Mutating a nanobody against YtxJ

The target is the bacillithiol system protein YtxJ from Robiginitalea, or possibly one domain of it: MKLGSLFKSGRGDKPVFPWKPLNQEEQLEQLLQDSADRPQVVFKHSTRCGISSMMLRRFENIWINEEGADFYYLDLISFRGLSAMIADKSGVRHESPQVLIFENGQVKAVASHSAIGELSL

The starting binder is a nanobody: QVQLVESGGGLVQPGGSLRLSCAASGFISSSYYTSWVRQAPGEGFEWVSSINAGGNTDDGDSAKGRFTTSRDDAKNTLYLQMSNLQPEDTGVYYCATWEDEDEDPYYDSWGQGTQVTVSS

Folding the sequences together gives this model.
Amino acid sequence: MKLGSLFKSGRGDKPVFPWKPLNQEEQLEQLLQDSADRPQVVFKHSTRCGISSMMLRRFENIWINEEGADFYYLDLISFRGLSAMIADKSGVRHESPQVLIFENGQVKAVASHSAIGELSL
Amino acid sequence: QVQLVESGGGLVQPGGSLRLSCAASGFISSSYYTSWVRQAPGEGFEWVSSINAGGNTDDGDSAKGRFTTSRDDAKNTLYLQMSNLQPEDTGVYYCATWEDEDEDPYYDSWGQGTQVTVSS
């Protein structure tokens, strides 16, 4: 039985988190370049997964005041190809939800599922 | 597809203990990830704890120091040992597992839940 549809990413009831949508291949190239100057954080989220939604909300609460990084949101349902490209370029096995932090064009940190809550810059 | 059945809920007094079970059947990926989630009356879902395929656990704030998550791989059963229960722990407890289907994006599967009531 799936209960994922009972969870919605509640944007109307929550502080606005500064997500940049990640939906084009060229954005991935740009964020890798930008990671030389500022950490680039990519949150891979499944909108069909209640656990992913809970972890996204937890991440937002922890990181809302972080101003030293750029935050990208990848909708895994809509952009499977881009998710696969991240796995190929990073050498990190895809999991969902998953957060990757890029610095200097390299993956500095990765966390998946509930481990996302322990992630830091 | 995996099917999940929770059990072991009940009525307990504050300070009491319960052990919840989540029996999984059907197809279970060797890489699957399983969580306990709860819902108090009139509230949204709260993540309680998780265990990965390697047996490593991670606890939400409400569970740290009081709840222990474990798994019996031979029986495909997840456990939540709860101690020092308080009225705010009252709710329906679900287990949920993360499944990856071929071409579909990732989604989770949930059981029907087991009621835990902590009351004097």

The site spans the target's R48–R58 loop and helix, R80, the R93–S96 loop and S112–E118. The nanobody, numbered sequentially, meets it with all three CDR loops and framework residues V37, F45, W47 and W110, which gather around target M54. All structures and binding effects here come from computation, not measurement. Each mutant is built on and compared with the baseline, the best design so far.

What does D108N do? In CDR3, D108 rests on target C49 and I51 and hydrogen-bonds to the G50 and I51 backbone.

Prediction: A loss, with no reliable pose. Backbone NH groups at the start of a helix welcome negative charge, so the neutral amide may be a poorer partner.

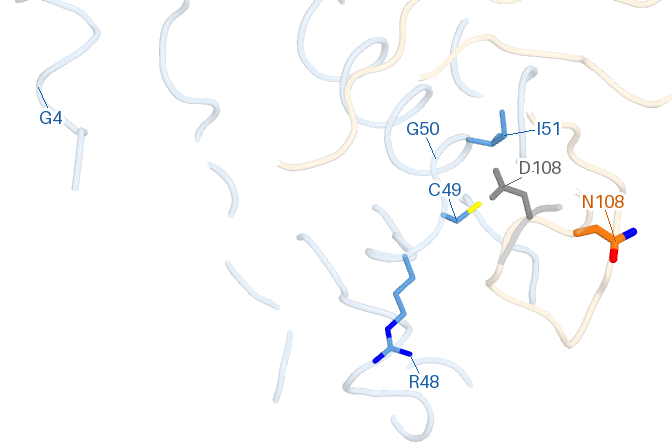
D108N near target C49, G50 and I51, with the old side chain gray, the new one orange and the target blue. Each close-up shows one of several predicted models, with close polar atoms joined by dashes; a bond that most other predictions lack is treated as absent in the text.

How does S31Q/W98S/S109W fare? S31 (CDR1) and S109 (CDR3) have no steady partner, while W98 (CDR3) grazes target S96 and H113.

Prediction: The trio is computed to be unfavorable. Its placement is uncertain, leaving no contacts to explain why.

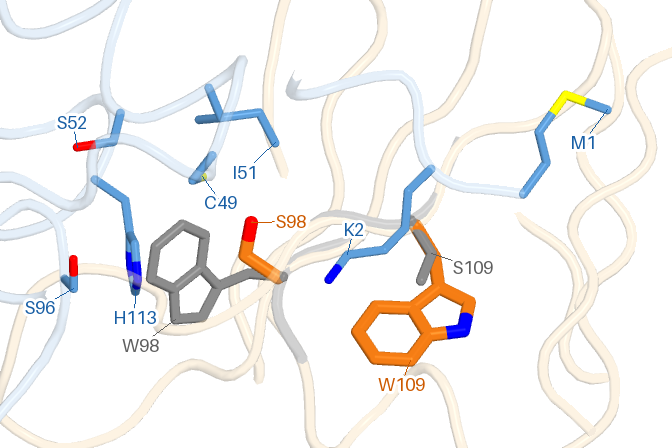
W98S/S109W overlaid on the earlier pose, near target I51, S96 and H113.

What about Y106S/D108L? CDR3's Y106 lies against target H94 and makes a backbone hydrogen bond to S46; D108 holds the G50–I51 backbone.

Prediction: This is a loss, without a dependable pose. Leucine's side chain cannot accept hydrogen bonds and serine offers little packing surface, so either could be responsible.

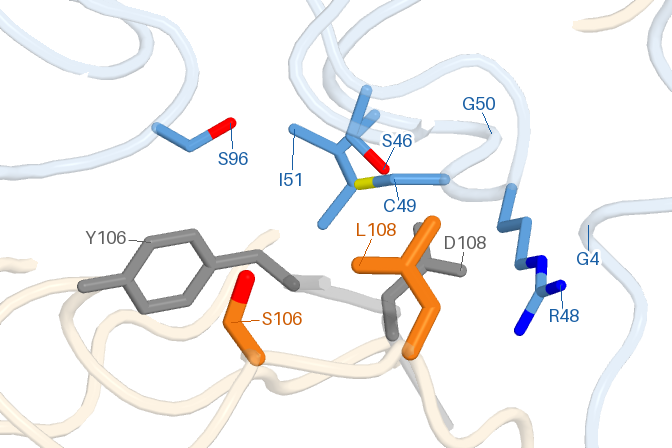
Y106S/D108L overlaid on the earlier pose, near target S46, G50 and I51.

What happens with D58Y? In CDR2, D58 hydrogen-bonds to target S114 and sits near the similarly charged E118.

Prediction: A gain, making this the baseline. Y58 lies across target S114, A115 and E118. Broader packing and relief of repulsion probably outweigh the missing hydrogen bond.

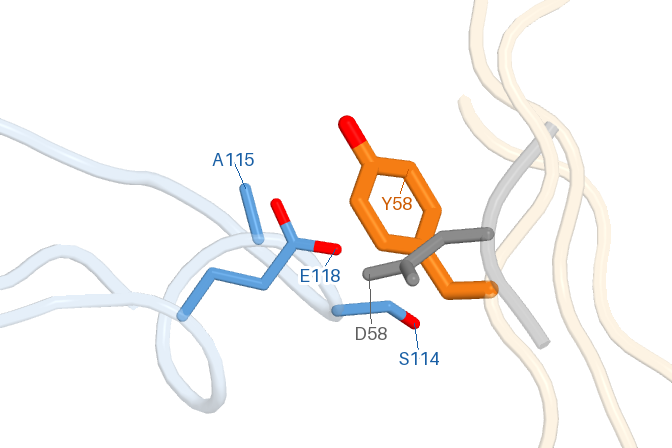
D58Y beside target S114, A115 and E118.

How does S35D/Y58N compare? CDR1's S35 brushes target I51, and Y58 covers S114, A115 and E118.

Prediction: The loss is large, and no pose is convincing. Removing the ring may cost packing, while aspartate may be unwelcome beside hydrophobic target I51.

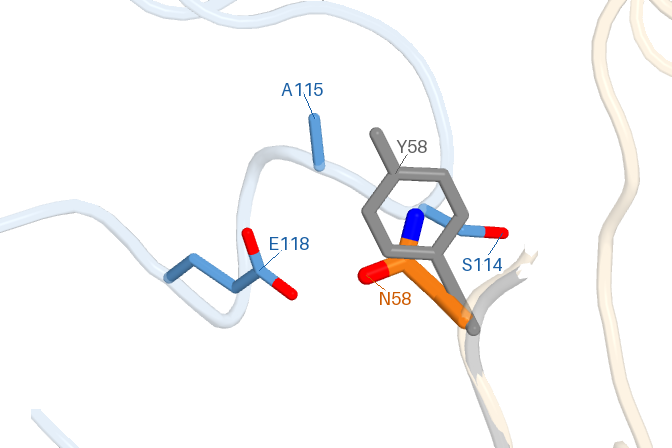
Y58N overlaid on the earlier pose, near target S114, A115 and E118.

And Y58K/D108Y? This replaces the ring against target S114, A115 and E118 and the acid at the G50–I51 backbone.

Prediction: The pair is computed to be strongly unfavorable, with no trustworthy pose. Lysine could in principle pair with target E118, but that apparently cannot make up for disturbing both patches.

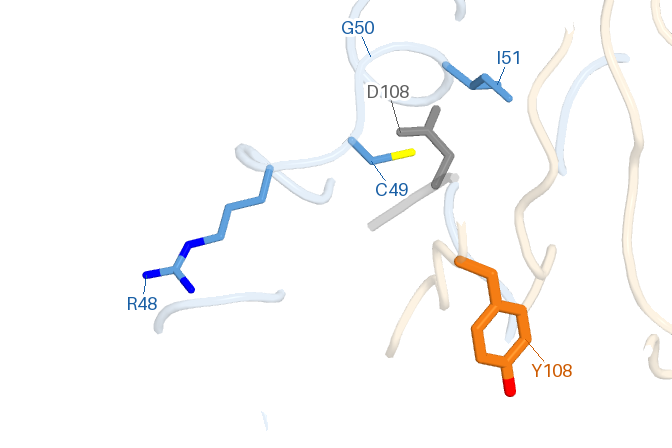
D108Y overlaid on the earlier pose, near target C49, G50 and I51.

What comes of D100R/D104G/Y107E, all in CDR3? D100 has no steady contact, D104 skims target R80, and Y107 leans on R48.

Prediction: Together they yield a gain and become the baseline. R100 forms a salt bridge with target E95, a plausible benefit despite nearby R93. G104 still skims R80, E107 finds no steady partner, and D108 slips off I51.

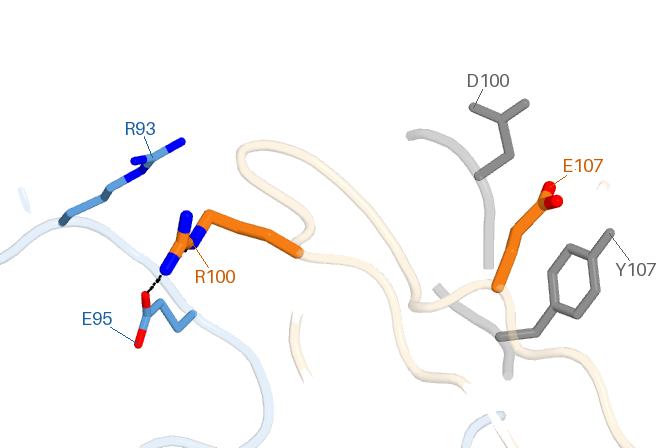
D100R/Y107E near target R93 and E95, with the old binder overlaid on the new pose.

Where does Y58H/G104Y/D108N lead? Y58 covers target S114, A115 and E118, while G104 only grazes R80 and D108 now only grazes G50.

Prediction: To a large loss, with a shifted pose. H58 hydrogen-bonds to target S114 but misses E118, Y104 reaches L76, and N108 has no stable contact. Binder S50 also loses its bond to S114, so the damage may be widespread.

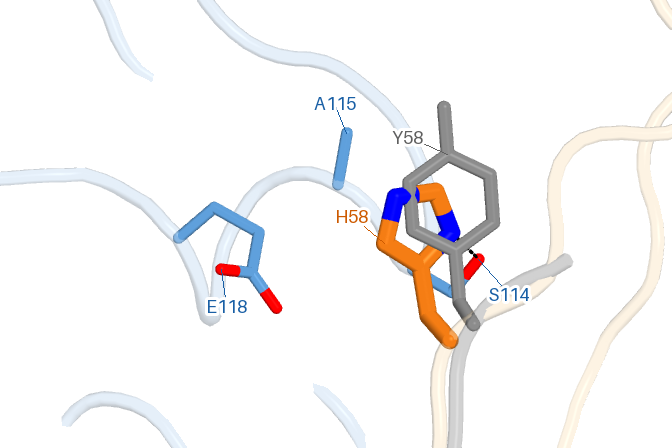
Y58H beside target S114, A115 and E118.

What is the effect of Y33H/S35R in CDR1? Y33 presses against target H113 and S114, and S35 lightly contacts I51 and H113.

Prediction: A large loss, with the placement unresolved. Arginine may crowd a space that suits serine, though the smaller ring at 33 could also matter.

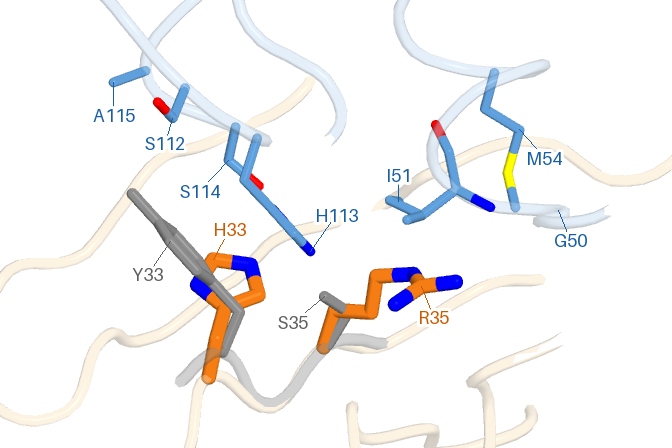
Y33H/S35R overlaid on the earlier pose, near target I51, H113 and S114.

How about Y33I/G104L? Y33 spans target H113 and S114; G104 sits at the edge of R80.

Prediction: This is computed to be unfavorable. I33 keeps only target H113, and L104 meets H94. Binder A96 and W98 pick up packing on target I51 and P97, respectively, which seemingly fails to compensate.

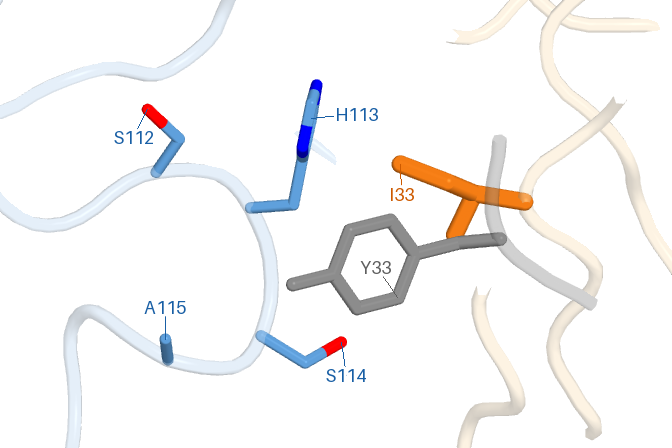
Y33I beside target H113 and S114.

What does Y32F/Y33F/S50T bring? Y32 (CDR1) packs against and hydrogen-bonds to target E95, Y33 contacts H113 and S114, and S50 (CDR2) hydrogen-bonds to S114.

Prediction: It brings a loss. F32 leaves target E95 and F33 retains only H113. T50 keeps its bond and binder W98 gains one to H113, so the thinner CDR1 contact is a possible cause.

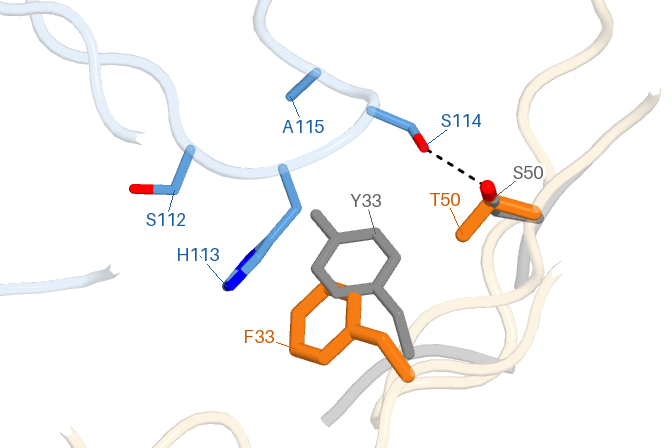
Y33F/S50T beside target H113 and S114.

How does N56R/P105D/D108E turn out? N56 (CDR2) lacks a steady partner, P105 (CDR3) rests on target R48, and D108 just reaches G50.

Prediction: The combination is computed to be favorable and becomes the baseline. R56 forms a salt bridge with target E118, and D105 with R80. The longer E108 restores packing on C49 and I51 and hydrogen bonds to the G50–I51 backbone. Any of these could contribute.

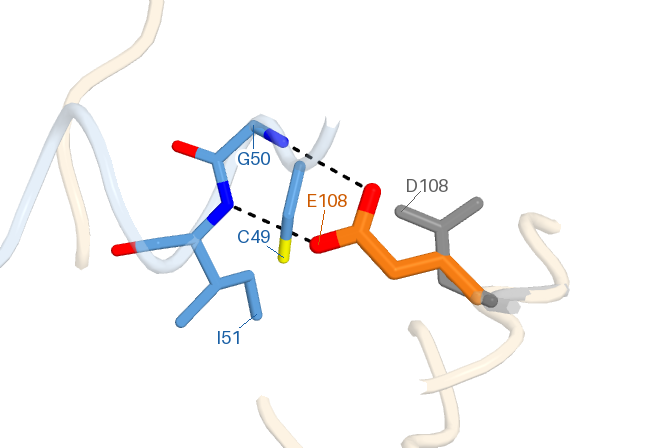
D108E beside target C49, G50 and I51.

What follows from Y32F/W98E? Y32 hydrogen-bonds to target E95 and packs against it and H113. W98 now contacts C49, I51, S96, P97 and H113, and bonds to the S96 backbone.

Prediction: A gain, and the pair is carried forward. F32 keeps the packing, while E98 touches target I51 and hydrogen-bonds to H113. That polar pairing may help, but with so much tryptophan packing gone, contacts alone do not explain the result.

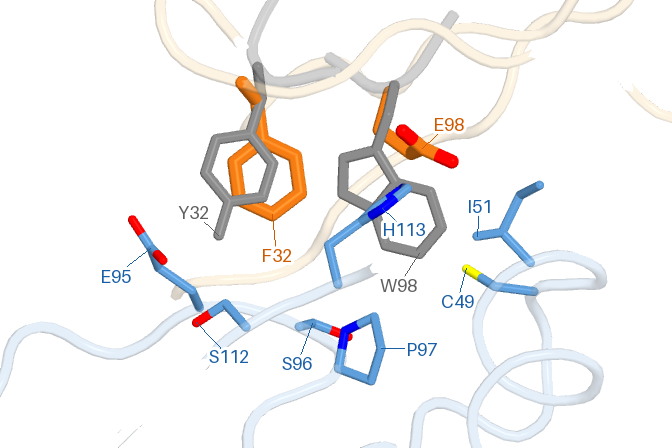
Y32F/W98E near target I51, E95 and H113.

What does F32M/D105G/Y106E do? F32 lies on target E95 and H113, D105 now bridges to both R48 and R80, and Y106 sits against E95 and S96.

Prediction: The outcome is a loss. M32 hardly reaches target E95, G105 has no salt bridges, and E106 keeps only S96. Binder E98 and R100 also lose hydrogen bonds, suggesting a looser CDR3.

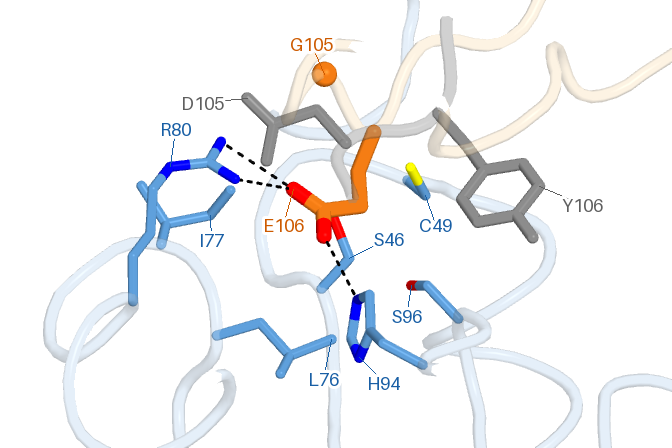
D105G/Y106E near target R80, H94 and S96.

What about F32L/Y33S/Y58P? These rings contact target E95 and H113, H113 and S114, and S114, A115 and E118, respectively.

Prediction: The set is computed to be strongly unfavorable. L32 disengages, S33 makes only glancing contact, and P58 keeps just target S114. Lost aromatic surface is the likely cost, despite a new bond from binder N52 to S114.

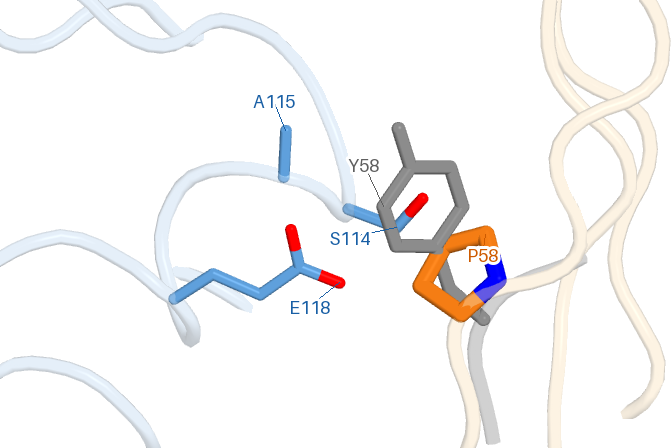
Y58P beside target S114, A115 and E118.

How does F32S/Y33F/Y106F fare? All three original rings border target E95–S96 or H113–S114.

Prediction: A loss. F33 and F106 preserve their packing, whereas S32 has no steady contact. That points toward position 32, although the missing tyrosine hydroxyls may matter too.

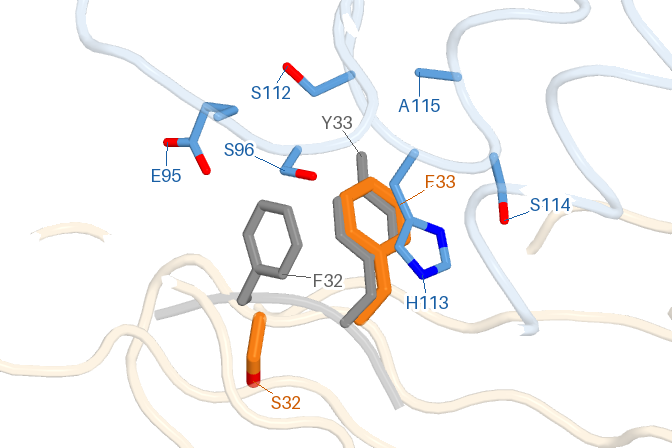
F32S/Y33F near target E95, H113 and S114.

What happens with R100E? R100 now packs against target R93, despite their like charges, and hydrogen-bonds to the H94 backbone.

Prediction: The reversal is computed to be unfavorable, even though E100 forms a salt bridge with target R93. Arginine's packing and backbone bond may be worth more, and nearby target E95 could repel an acid.

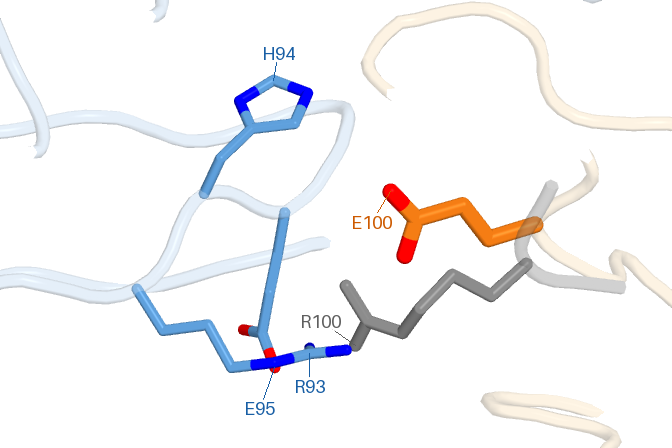
R100E beside target R93, H94 and E95.

And R56S/Y58V/R100W? R56 pairs with target E118, Y58 covers S114, A115 and E118, and R100 engages R93 and H94.

Prediction: A large loss, and the pose moves. S56 has no steady partner, V58 touches only target S114, and W100 rests on H94. Binder F32 and Y33 also lose packing, suggesting the disruption spreads to CDR1.

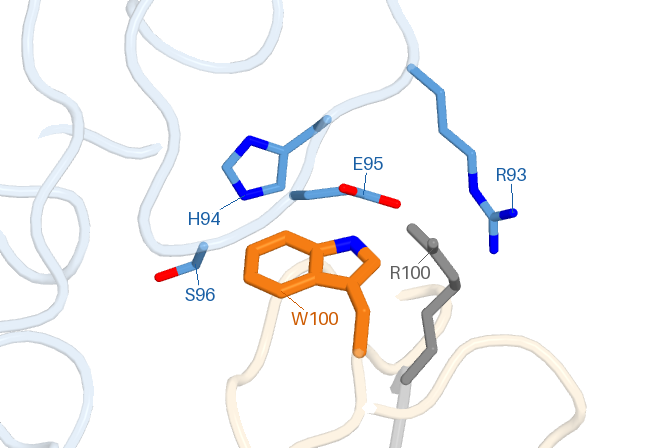
R100W beside target R93, H94 and E95.

The best design overall carries Y32F/N56R/D58Y/W98E/D100R/D104G/P105D/Y107E/D108E, a large predicted gain over the start, with a confidently modelled interface: QVQLVESGGGLVQPGGSLRLSCAASGFISSSFYTSWVRQAPGEGFEWVSSINAGGRTYDGDSAKGRFTTSRDDAKNTLYLQMSNLQPEDTGVYYCATEEREDEGDYEESWGQGTQVTVSS

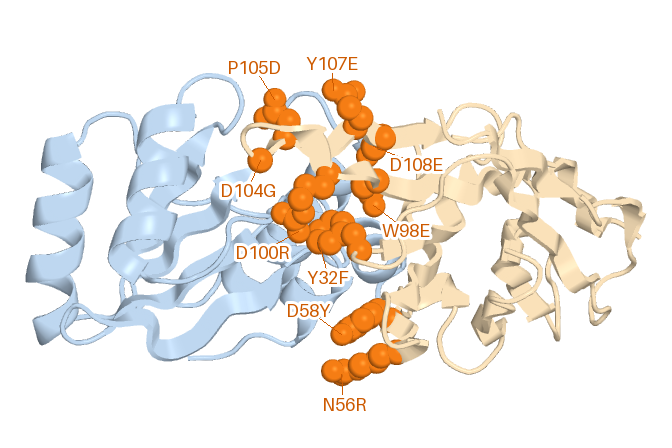
The final complex, with the target pale blue, the binder pale orange and the side chains that differ from the start as orange spheres.

The predictions favor a hydrophobic framework face, V37, F45, W47 and W110, around target M54, though these positions were never varied. They favor aromatic rings at binder 32, 33 and 106 against target E95–S96 and H113–S114, and especially tyrosine at 58 across S114, A115 and E118.

Around that packing, they favor an acid at binder 108 for the target's G50–I51 backbone, E98 for H113, D105 for R48 and R80, R56 for E118, and R100 for the H94 backbone. Only positions 58, 100 and 108 were changed alone, so the other preferences are less certain.

The changes to avoid, by these predictions, are neutralizing 108, putting an acid at 58 or 100, stripping away those rings and, more tentatively, placing a charge at 35 or bulk at 104. A new salt bridge does not guarantee a predicted gain when it displaces packing and a backbone hydrogen bond.